# Minibinder mutations against YbjK

The target is the DNA-binding transcriptional regulator YbjK from Actinomycetes, or possibly one domain of it.

Target sequence: MNIFYTCRGSIEGEQLAERGRGRERIELIARTAVQVTARKGLRGLTHRAVDRAAGLPDGSTSYHARTRARLLEITLEHMAAEEERALAAFFADAPPTRDETARLFARFVHASVHASAERTLARFELALEASRRPELRRIYNRTGARFRETATDTMRGLGSPAPERHARSLIAWCEGMALDSVAGAGAAAPPTLEELHIDAEELLDALLPPDERS

Starting binder sequence: GLEQILANYEQYSEYLEAFGKSLGPEWLVDLREIQIGQLERRIRKLRERLAEGEDPEEVAAAIARLEELLEEAKEELARAKEEAEEEKEAS

The two are predicted to dock like this:
């Protein structure tokens, strides 16, 4: 964390630091809103609840997000940015191998339903709300398009005959496993990493041409 | 170009460390193994370019820098594996 807050003493550095503090405050509010949403549902997500949970003075969240709609928007934008960082390995200029892809998707789903279950639950609540809120829908579609582009490029690099369709299938598998494991019938016994790895391998093998080594 | 590719690989290690610590040492092991594979594949591609005579000074310098990053990544992988083993014993 410390490496993200270094500031220079120059006038240019001070102006950048002021912008950085504004971004830092919005990020704290968004992280806290995710926790509030997971613990209390969207009905419990209020500016006051966020201020109290974050240890901020009354009115702090309202200053940065004047409406409930804006609060939902910054919360979803923050979650999307974090997910993008989590998939940074797919953006290296050497595409992942089939085995690397299976491991990454299995780890991603496993983390989503174990270590990050609270965030995953909040994400699904926001996704459902987006079906009724055009501005939230636009944010969700924009960030979802970035994930689809990355998955499509990965499938293309692995030799898929239908990269876009296969990327959609892979994403649907991830989303379905996550939803079932955090909110569905599978919540009592979420999948293990080994089970998810086997699932991801089988899915990729079904979608892709034969692996020359296997 | 190559300068931007090198910058991306250098930033990648910082992202992996921060991200892996938030999710645990086994995540970091997998991320480091993938990083190493990507570095090795990029170096192999650049050696092919060098053999074909394309931009020999620039390509040779990039290979040298990526080999340094590769050695750093291997050291970080060893540390991550040690941390993952310690966490299993503690749980």
């Amino acid at each position: 964390m410390n490496i993200f807050y270094t500031c220079r003493g120059s006038i240019e550095g001070e102006q950048l630091a002021e912008r950085g503090r504004g971004r830092e405050r919005i990020e704290l509010i968004a992280r806290t809103a995710v926790q509030v949403t997971a613990r209390k549902g969207l009905r419990g997500l209020t500016h006051r609840a966020v201020d109290r949970a974050a240890g901020l003075p009354d009115g702090s969240t309202s200053y940065h997000a004047r409406t409930r709609a804006r609060l939902l928007e910054i919360t979803l934008e923050h979650m999307a940015a974090e997910e993008e960082r989590a998939l940074a390995a797919f953006f290296a200029d050497a595409p992942p191998t089939r085995d690397e892809t299976a491991r990454l998707f299995a780890r991603f789903v496993h983390a989503s339903v174990h270590a990050s279950a609270e965030r995953t639950l909040a994400r699904f609540e926001l996704a459902l709300e987006a079906s009724r809120r055009p501005e939230l829908r636009r944010i969700y579609n924009r960030t979802g398009a970035r994930f689809r582009e990355t998955a499509t490029d990965t499938m293309r690099g692995l030799g898929s005959p239908a990269p876009e369709r296969h990327a959609r299938s892979l994403i649907a598998w991830c989303e379905g496993m996550a939803l079932d494991s955090v909110a569905g019938a599978g919540a009592a016994a979420p999948p293990t990493l080994e089970e998810l790895h086997i699932d991801a391998e089988e899915l990729l093998d079904a979608l892709l041409p034969p692996d020359e080594r296997s | 170009g190559l300068e931007q590719i090198l910058a991306n690989y250098e930033q990648y290690s910082e992202y992996l460390e921060a991200f892996g610590k938030s999710l645990g040492p086994e995540w970091l092991v997998d991320l480091r193994e993938i990083q190493i594979g990507q570095l090795e594949r990029r170096i192999r591609k650049l050696r092919e370019r060098l053999a074909e005579g394309e931009d020999p000074e620039e390509v040779a310098a990039a290979i040298a820098r990526l080999e340094e990053l590769l050695e750093e990544a291997k050291e970080e992988l060893a540390r991550a594996k040690e941390e993952a083993e310690e966490e299993k014993e503690a749980s």

All structures and outcomes here come from computed predictions, not measurements.

## Tyr12Met/Arg41His

Problem: Tyr12, in binder helix 1, rests against target Ala89, and Arg41, in binder helix 2, forms a salt bridge with target Glu100. Is predicted binding tighter or looser after Tyr12Met/Arg41His?

Solution: Looser, so the starting design stays. The mutant has no reliable placement on the target. Histidine, shorter and mostly uncharged, probably cannot keep the salt bridge, though losing the tyrosine may also matter.

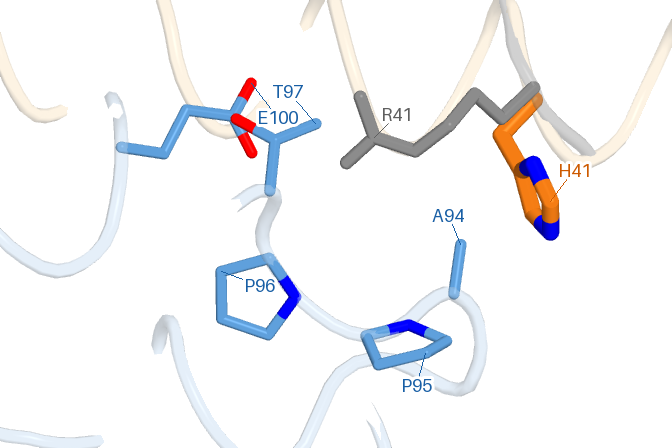
Arg41His overlaid on the earlier pose near target Pro95 and Glu100, with the old side chain gray, the new one orange and target residues blue. These views use one predicted model apiece and draw its polar contacts as dashes; the discussion ignores those that don't recur across predictions.

## Phe19Leu/Ser22Glu

Problem: Binder Phe19 and Ser22, in helix 1, make no consistent target contact. Should we expect Phe19Leu/Ser22Glu to boost binding?

Solution: Yes, a boost is predicted, and both mutations carry forward. Binder Leu19 now meets target Ala86, while binder Glu22 stays unengaged. The hydrophobic contact may help here, but neither mutation is tested alone.

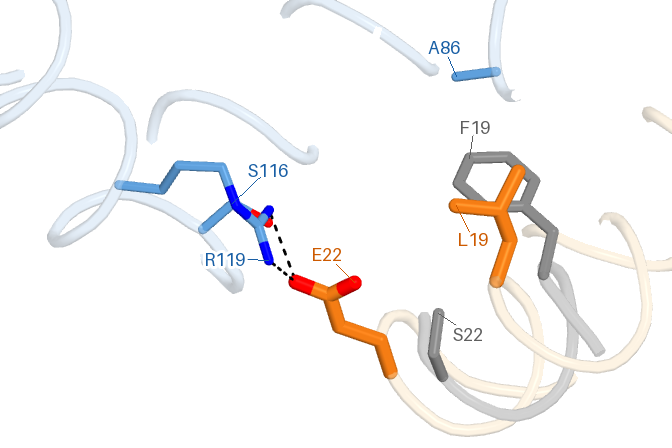
Phe19Leu/Ser22Glu with target Ala86, Ser116 and Arg119.

## Leu19Phe/Arg42Gln

Problem: Binder Leu19 touches target Ala86, and binder Arg42, in helix 2, pairs with target Asp93. Is Leu19Phe/Arg42Gln predicted to be affinity-enhancing, affinity-reducing or affinity-neutral?

Solution: Strongly affinity-reducing in the prediction, so it is dropped. No convincing complex emerges. Altered packing and lost charge may act together, but neither mutation can be blamed individually.

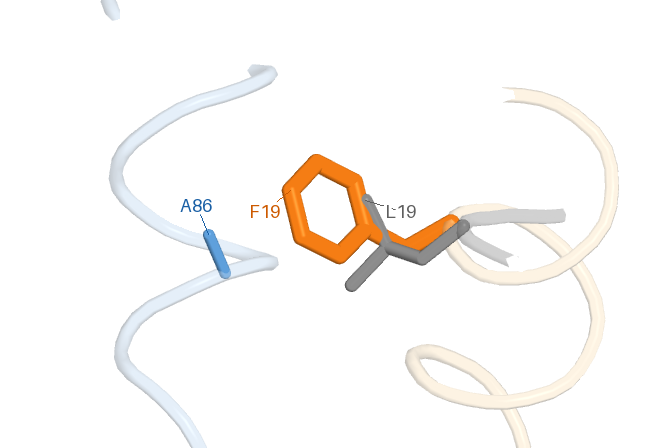
Leu19Phe beside target Ala86.

## Asn8Pro/Trp27Phe

Problem: Binder Asn8, in helix 1, has no regular partner. Binder Trp27, in helix 2, lies against target Arg107, Phe108 and Ala111 and hydrogen-bonds to that arginine's backbone. Would Asn8Pro/Trp27Phe hurt the modelled grip?

Solution: Yes, it is expected to weaken binding greatly and is rejected. The binder's position becomes uncertain. Proline may disrupt helix 1, and phenylalanine lacks tryptophan's breadth and hydrogen-bond donor.

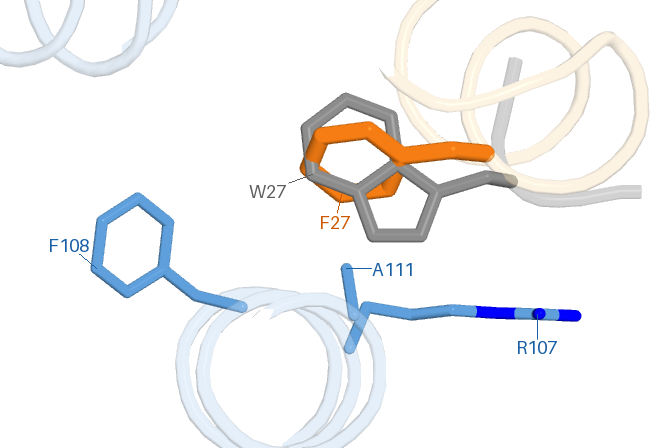
Trp27Phe with target Arg107, Phe108 and Ala111.

## Ala18Glu/Arg42Gln

Problem: Binder Ala18, in helix 1, makes no lasting contact, while binder Arg42 bridges to target Asp93. Does Ala18Glu/Arg42Gln improve predicted binding?

Solution: Yes, a predicted improvement makes this the best design so far. Binder Glu18 forms a salt bridge with target Arg85, and binder Gln42 hydrogen-bonds to target Asp93 and touches Ala94. Binder Trp27, Leu31 and Lys45 also reach target His110, Arg107 and the Asp93 backbone, respectively. The new charge pair plausibly helps while glutamine keeps the target loop engaged.

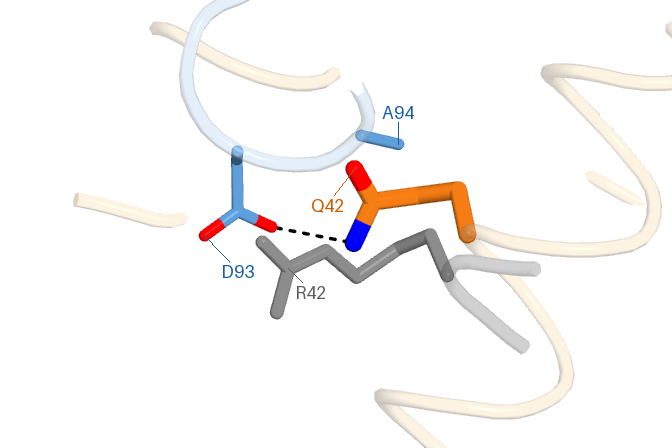
Arg42Gln with target Asp93 and Ala94.

## Glu22Asp/Asp30Asn

Problem: Binder Glu22 grazes target Arg119. Binder Asp30, in helix 2, forms salt bridges with target Arg103 and Arg107. Is computed binding tighter or looser after Glu22Asp/Asp30Asn?

Solution: Much looser, as computed, so neither mutation stays. The complex is poorly defined. Asparagine keeps aspartate's shape without its charge, which probably matters between arginines, although shortening position 22 could contribute.

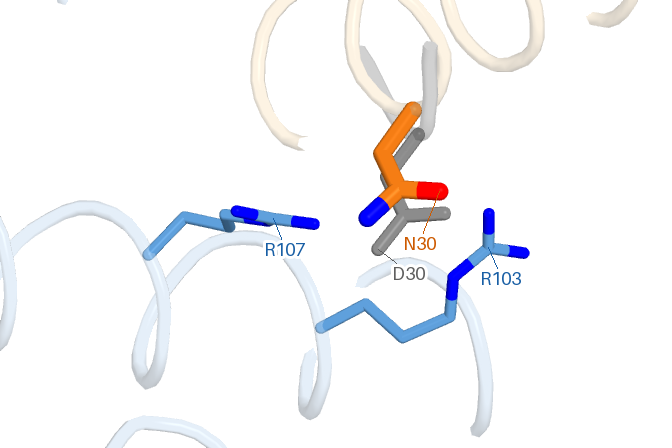
Asp30Asn overlaid on the earlier pose, with target Arg103 and Arg107.

## Trp27Leu/Asp30Trp

Problem: Binder Trp27 contacts target Arg107, His110 and Ala111, and binder Asp30 pairs with target Arg103 and Arg107. Should we expect Trp27Leu/Asp30Trp to boost binding?

Solution: No, expect a steep decline. The mutant finds no dependable binding position and is discarded. Leucine offers less packing surface, and bulky, neutral tryptophan is likely a poor substitute for the acid.

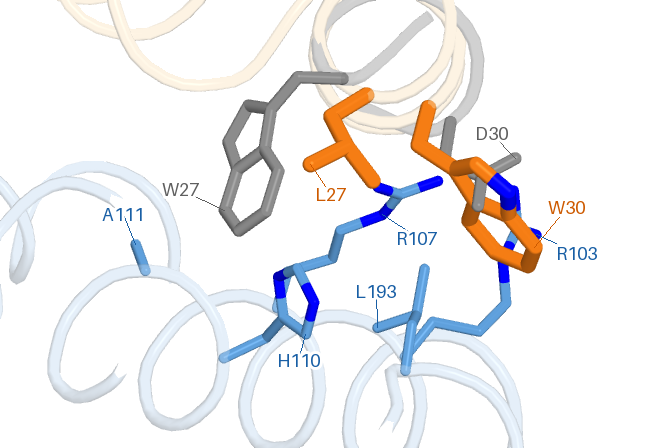
Trp27Leu/Asp30Trp overlaid on the earlier pose, with target Arg103, Arg107, His110 and Ala111.

## Tyr9Trp/Tyr12Phe

Problem: In helix 1, binder Tyr9 touches target Phe91, and binder Tyr12 covers target Ala88, Ala89 and Phe91. Is Tyr9Trp/Tyr12Phe expected to enhance, reduce or preserve affinity?

Solution: It reduces predicted affinity and is set aside. Binder Trp9 shifts to target Ala94, binder Phe12 keeps only target Ala89, and binder Ile5 leaves target Asp93. The changed rings seem to seat helix 1 less snugly.

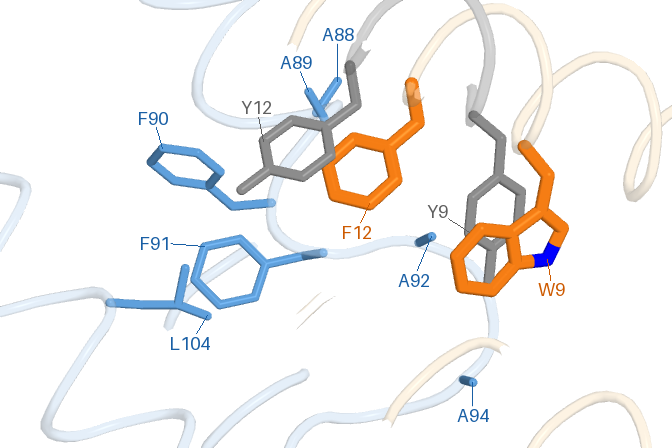
Tyr9Trp/Tyr12Phe with target Ala88, Ala89, Phe91 and Ala94.

## Glu22Phe/Lys45Ser

Problem: Binder Glu22 brushes target Arg119. Binder Lys45, in helix 2, engages both the charge and the backbone of target Asp93. Would Glu22Phe/Lys45Ser hurt the predicted grip?

Solution: Yes, predicted binding weakens sharply, so the best design so far stands. The mutant cannot be placed with confidence. Serine is probably too short to replace lysine and lacks its charge, while phenylalanine may be left exposed.

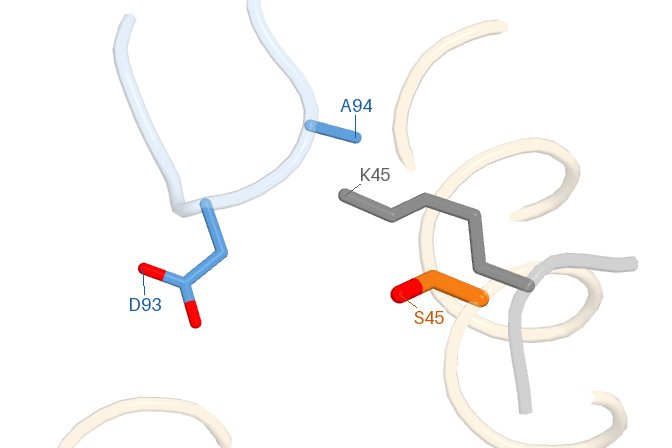
Lys45Ser with target Asp93 and Ala94.

## Glu22Gln/Glu26Ala

Problem: Binder Glu22 only skims target Arg119, as binder Glu26, in helix 2, does target Arg107. Does Glu22Gln/Glu26Ala represent an improvement in modelled binding?

Solution: Yes, modelled binding improves, and both mutations are kept. Neither new residue holds a target contact. Binder Arg41 gains a hydrogen bond to the target Pro95 backbone, and binder Tyr9 moves from target Phe91 to Ala92. Binder Tyr12 and Asp30 lose packing against target Phe91 and Arg107, respectively. These mixed shifts do not clearly explain the gain.

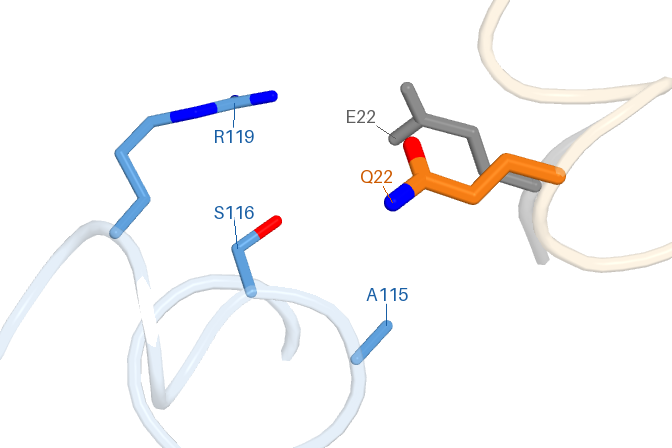
Glu22Gln with target Ala115, Ser116 and Arg119.

## Tyr12Phe/Trp27Tyr

Problem: Binder Tyr12 sits on target Ala88 and Ala89. Binder Trp27 touches target His110 and shares a backbone hydrogen bond with target Arg107. Is predicted binding tighter or looser after Tyr12Phe/Trp27Tyr?

Solution: Far looser in the prediction, and neither mutation carries forward. No trustworthy arrangement appears. Although both residues stay aromatic, the lost hydroxyl at 12, the smaller ring at 27, or both may be responsible.

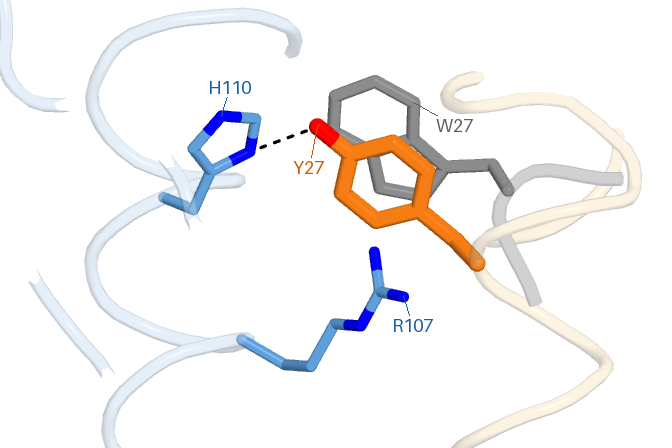
Trp27Tyr with target Arg107 and His110.

## Gln22Lys/Ile34Val

Problem: Binder Gln22 has no stable partner, while binder Ile34, in helix 2, nestles among target Glu100, Arg103 and Leu104. Should we expect Gln22Lys/Ile34Val to boost binding?

Solution: No, expect a large decline. The mutant lacks a well-defined complex and is dropped. Valine may underfill the packing site, and lysine could be repelled by nearby target Arg119.

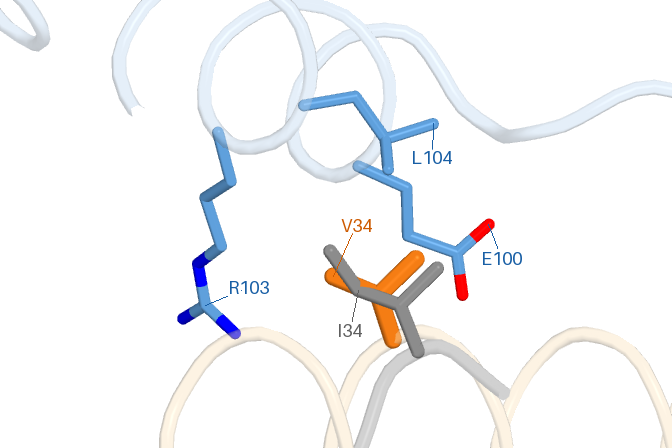
Ile34Val with target Glu100, Arg103 and Leu104.

## Glu14Gln/Lys45Thr

Problem: Binder Glu14, in helix 1, just reaches target Arg85. Binder Lys45 holds target Asp93 by a salt bridge and a backbone hydrogen bond. Is Glu14Gln/Lys45Thr modelled as affinity-enhancing, affinity-reducing or affinity-neutral?

Solution: Affinity-reducing, as modelled, so it is not retained. Binder Gln14 still grazes target Arg85, but binder Thr45 loses target Asp93 and binder Arg41 loses target Pro95. Packing gained elsewhere apparently fails to offset these losses along the loop.

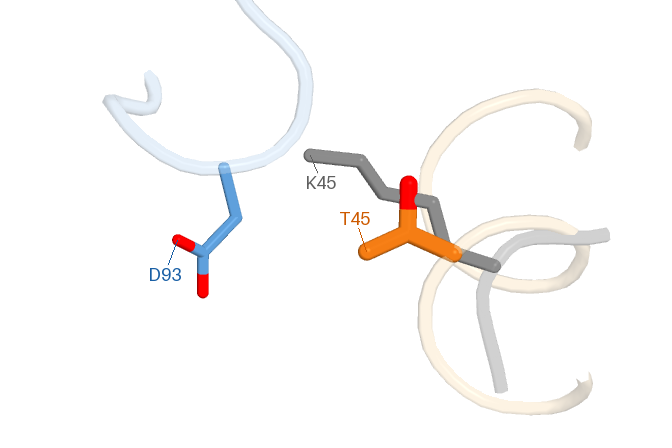
Lys45Thr beside target Asp93.

## Glu18Ala/Asp30Asn/Arg41Asp

Problem: Salt bridges join binder Glu18 to target Arg85, binder Asp30 to target Arg103 and Arg107, and binder Arg41 to target Glu100. Would Glu18Ala/Asp30Asn/Arg41Asp hurt the computed grip?

Solution: Yes, computed binding weakens severely, and the mutant is rejected. No credible placement remains. Neutralising the acids and putting aspartate opposite target Glu100 probably spoils the charge match, though each mutation's share is unknown.

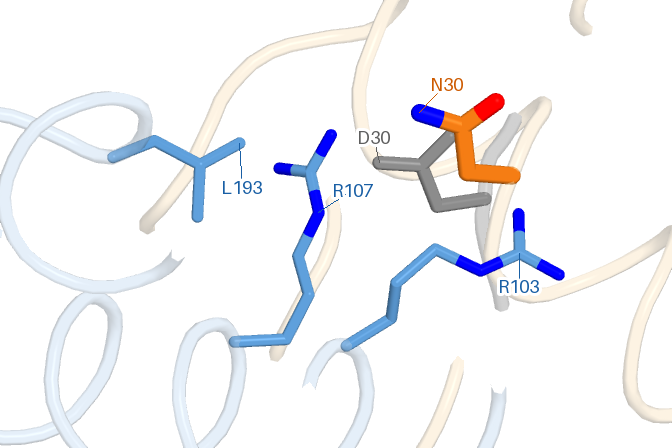
Asp30Asn overlaid on the earlier pose, with target Arg103, Arg107 and Leu193.

## Leu19Phe/Ala26Glu/Leu31Met

Problem: Binder Leu19 and Ala26 currently lack steady contacts, and binder Leu31, in helix 2, leans on target Arg107. Does Leu19Phe/Ala26Glu/Leu31Met improve predicted binding?

Solution: Yes, an improvement is predicted, and all three are kept. Binder Phe19 brushes target Glu82 and Arg85, binder Glu26 makes a backbone hydrogen bond with target Arg107, and binder Met31 meets target Leu104. Binder Leu23 reaches target Ala111, while binder Lys45 loses its backbone bond to target Asp93. Flexible methionine may suit the hydrophobic leucine, but its effect is not isolated.

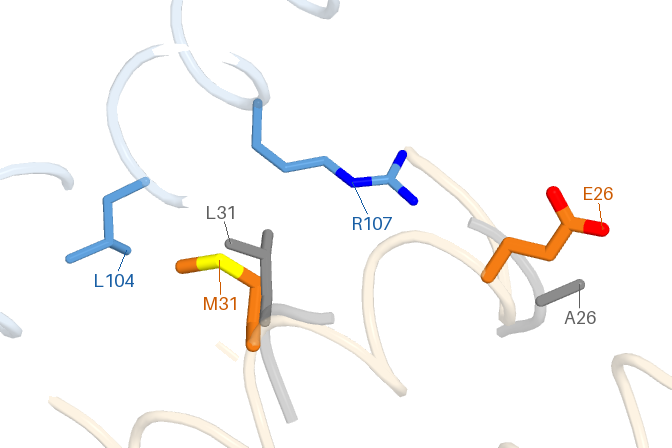
Ala26Glu/Leu31Met with target Leu104 and Arg107.

## Asn8Gln/Tyr12Phe

Problem: Binder Asn8 now hydrogen-bonds to the target Phe91 backbone, and binder Tyr12 rests on target Ala88 and Ala89. Is expected binding tighter or looser after Asn8Gln/Tyr12Phe?

Solution: Looser binding is expected, so neither mutation stays. Binder Gln8 bonds to the target Phe90 backbone, and both new residues add packing. However, binder Glu26 loses its bond to target Arg107, and binder Asp30 its salt bridge to target Arg103. These helix 2 losses may outweigh the gains.

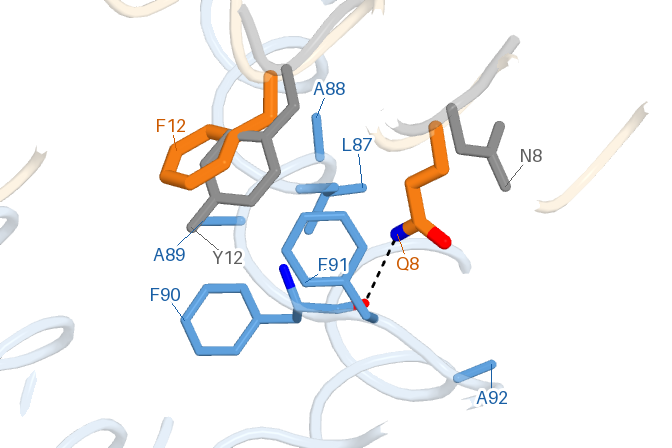
Asn8Gln/Tyr12Phe with target Ala88, Ala89, Phe90 and Phe91.

## The overall best design

The Leu19Phe/Ala26Glu/Leu31Met mutant ranks highest, with far better predicted binding than the start. Positions 19 and 26 are back to their starting residues, leaving the net change Ala18Glu/Ser22Gln/Leu31Met/Arg42Gln.

Final binder sequence: GLEQILANYEQYSEYLEEFGKQLGPEWLVDMREIQIGQLERQIRKLRERLAEGEDPEEVAAAIARLEELLEEAKEELARAKEEAEEEKEAS

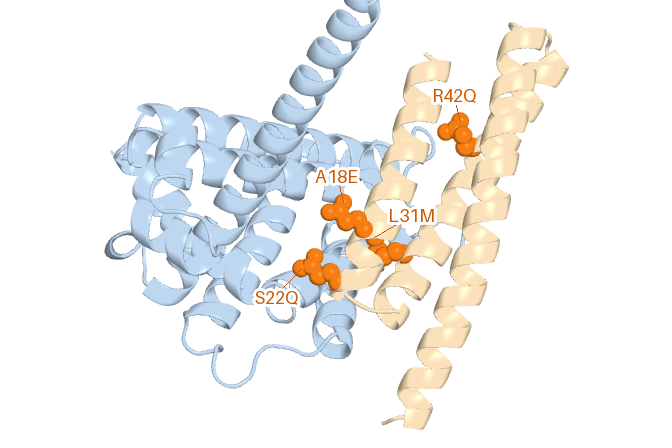
The final complex, with the target pale blue, the binder pale orange and side chains that differ from the start as orange spheres.

## What YbjK wants from a binder

The predictions favor matched charges: binder Glu18 facing target Arg85, binder Asp30 and Glu33 at the target's Arg103 and Arg107 patch, and binder Arg41 and Lys45 facing target Glu100 and Asp93, respectively. Binder Asn8, Gln38 and Gln42 add hydrogen bonds in and around the target's Asp93 loop.

They also favor broad packing: binder Tyr9, Tyr12 and Tyr15 along the target's alanine-rich stretch, binder Trp27 against target Arg107, and hydrophobic binder Met31 and Ile34 against target Leu104.

The predictions discourage removing the binder's charges at 30, 41 or 45, shrinking Trp27 or Ile34, replacing Tyr12, and putting proline in helix 1. Each warning rests on combined mutations, and context matters: Leu19Phe and Arg42Gln fare badly together, yet each also appears in a mutant with improved predicted binding.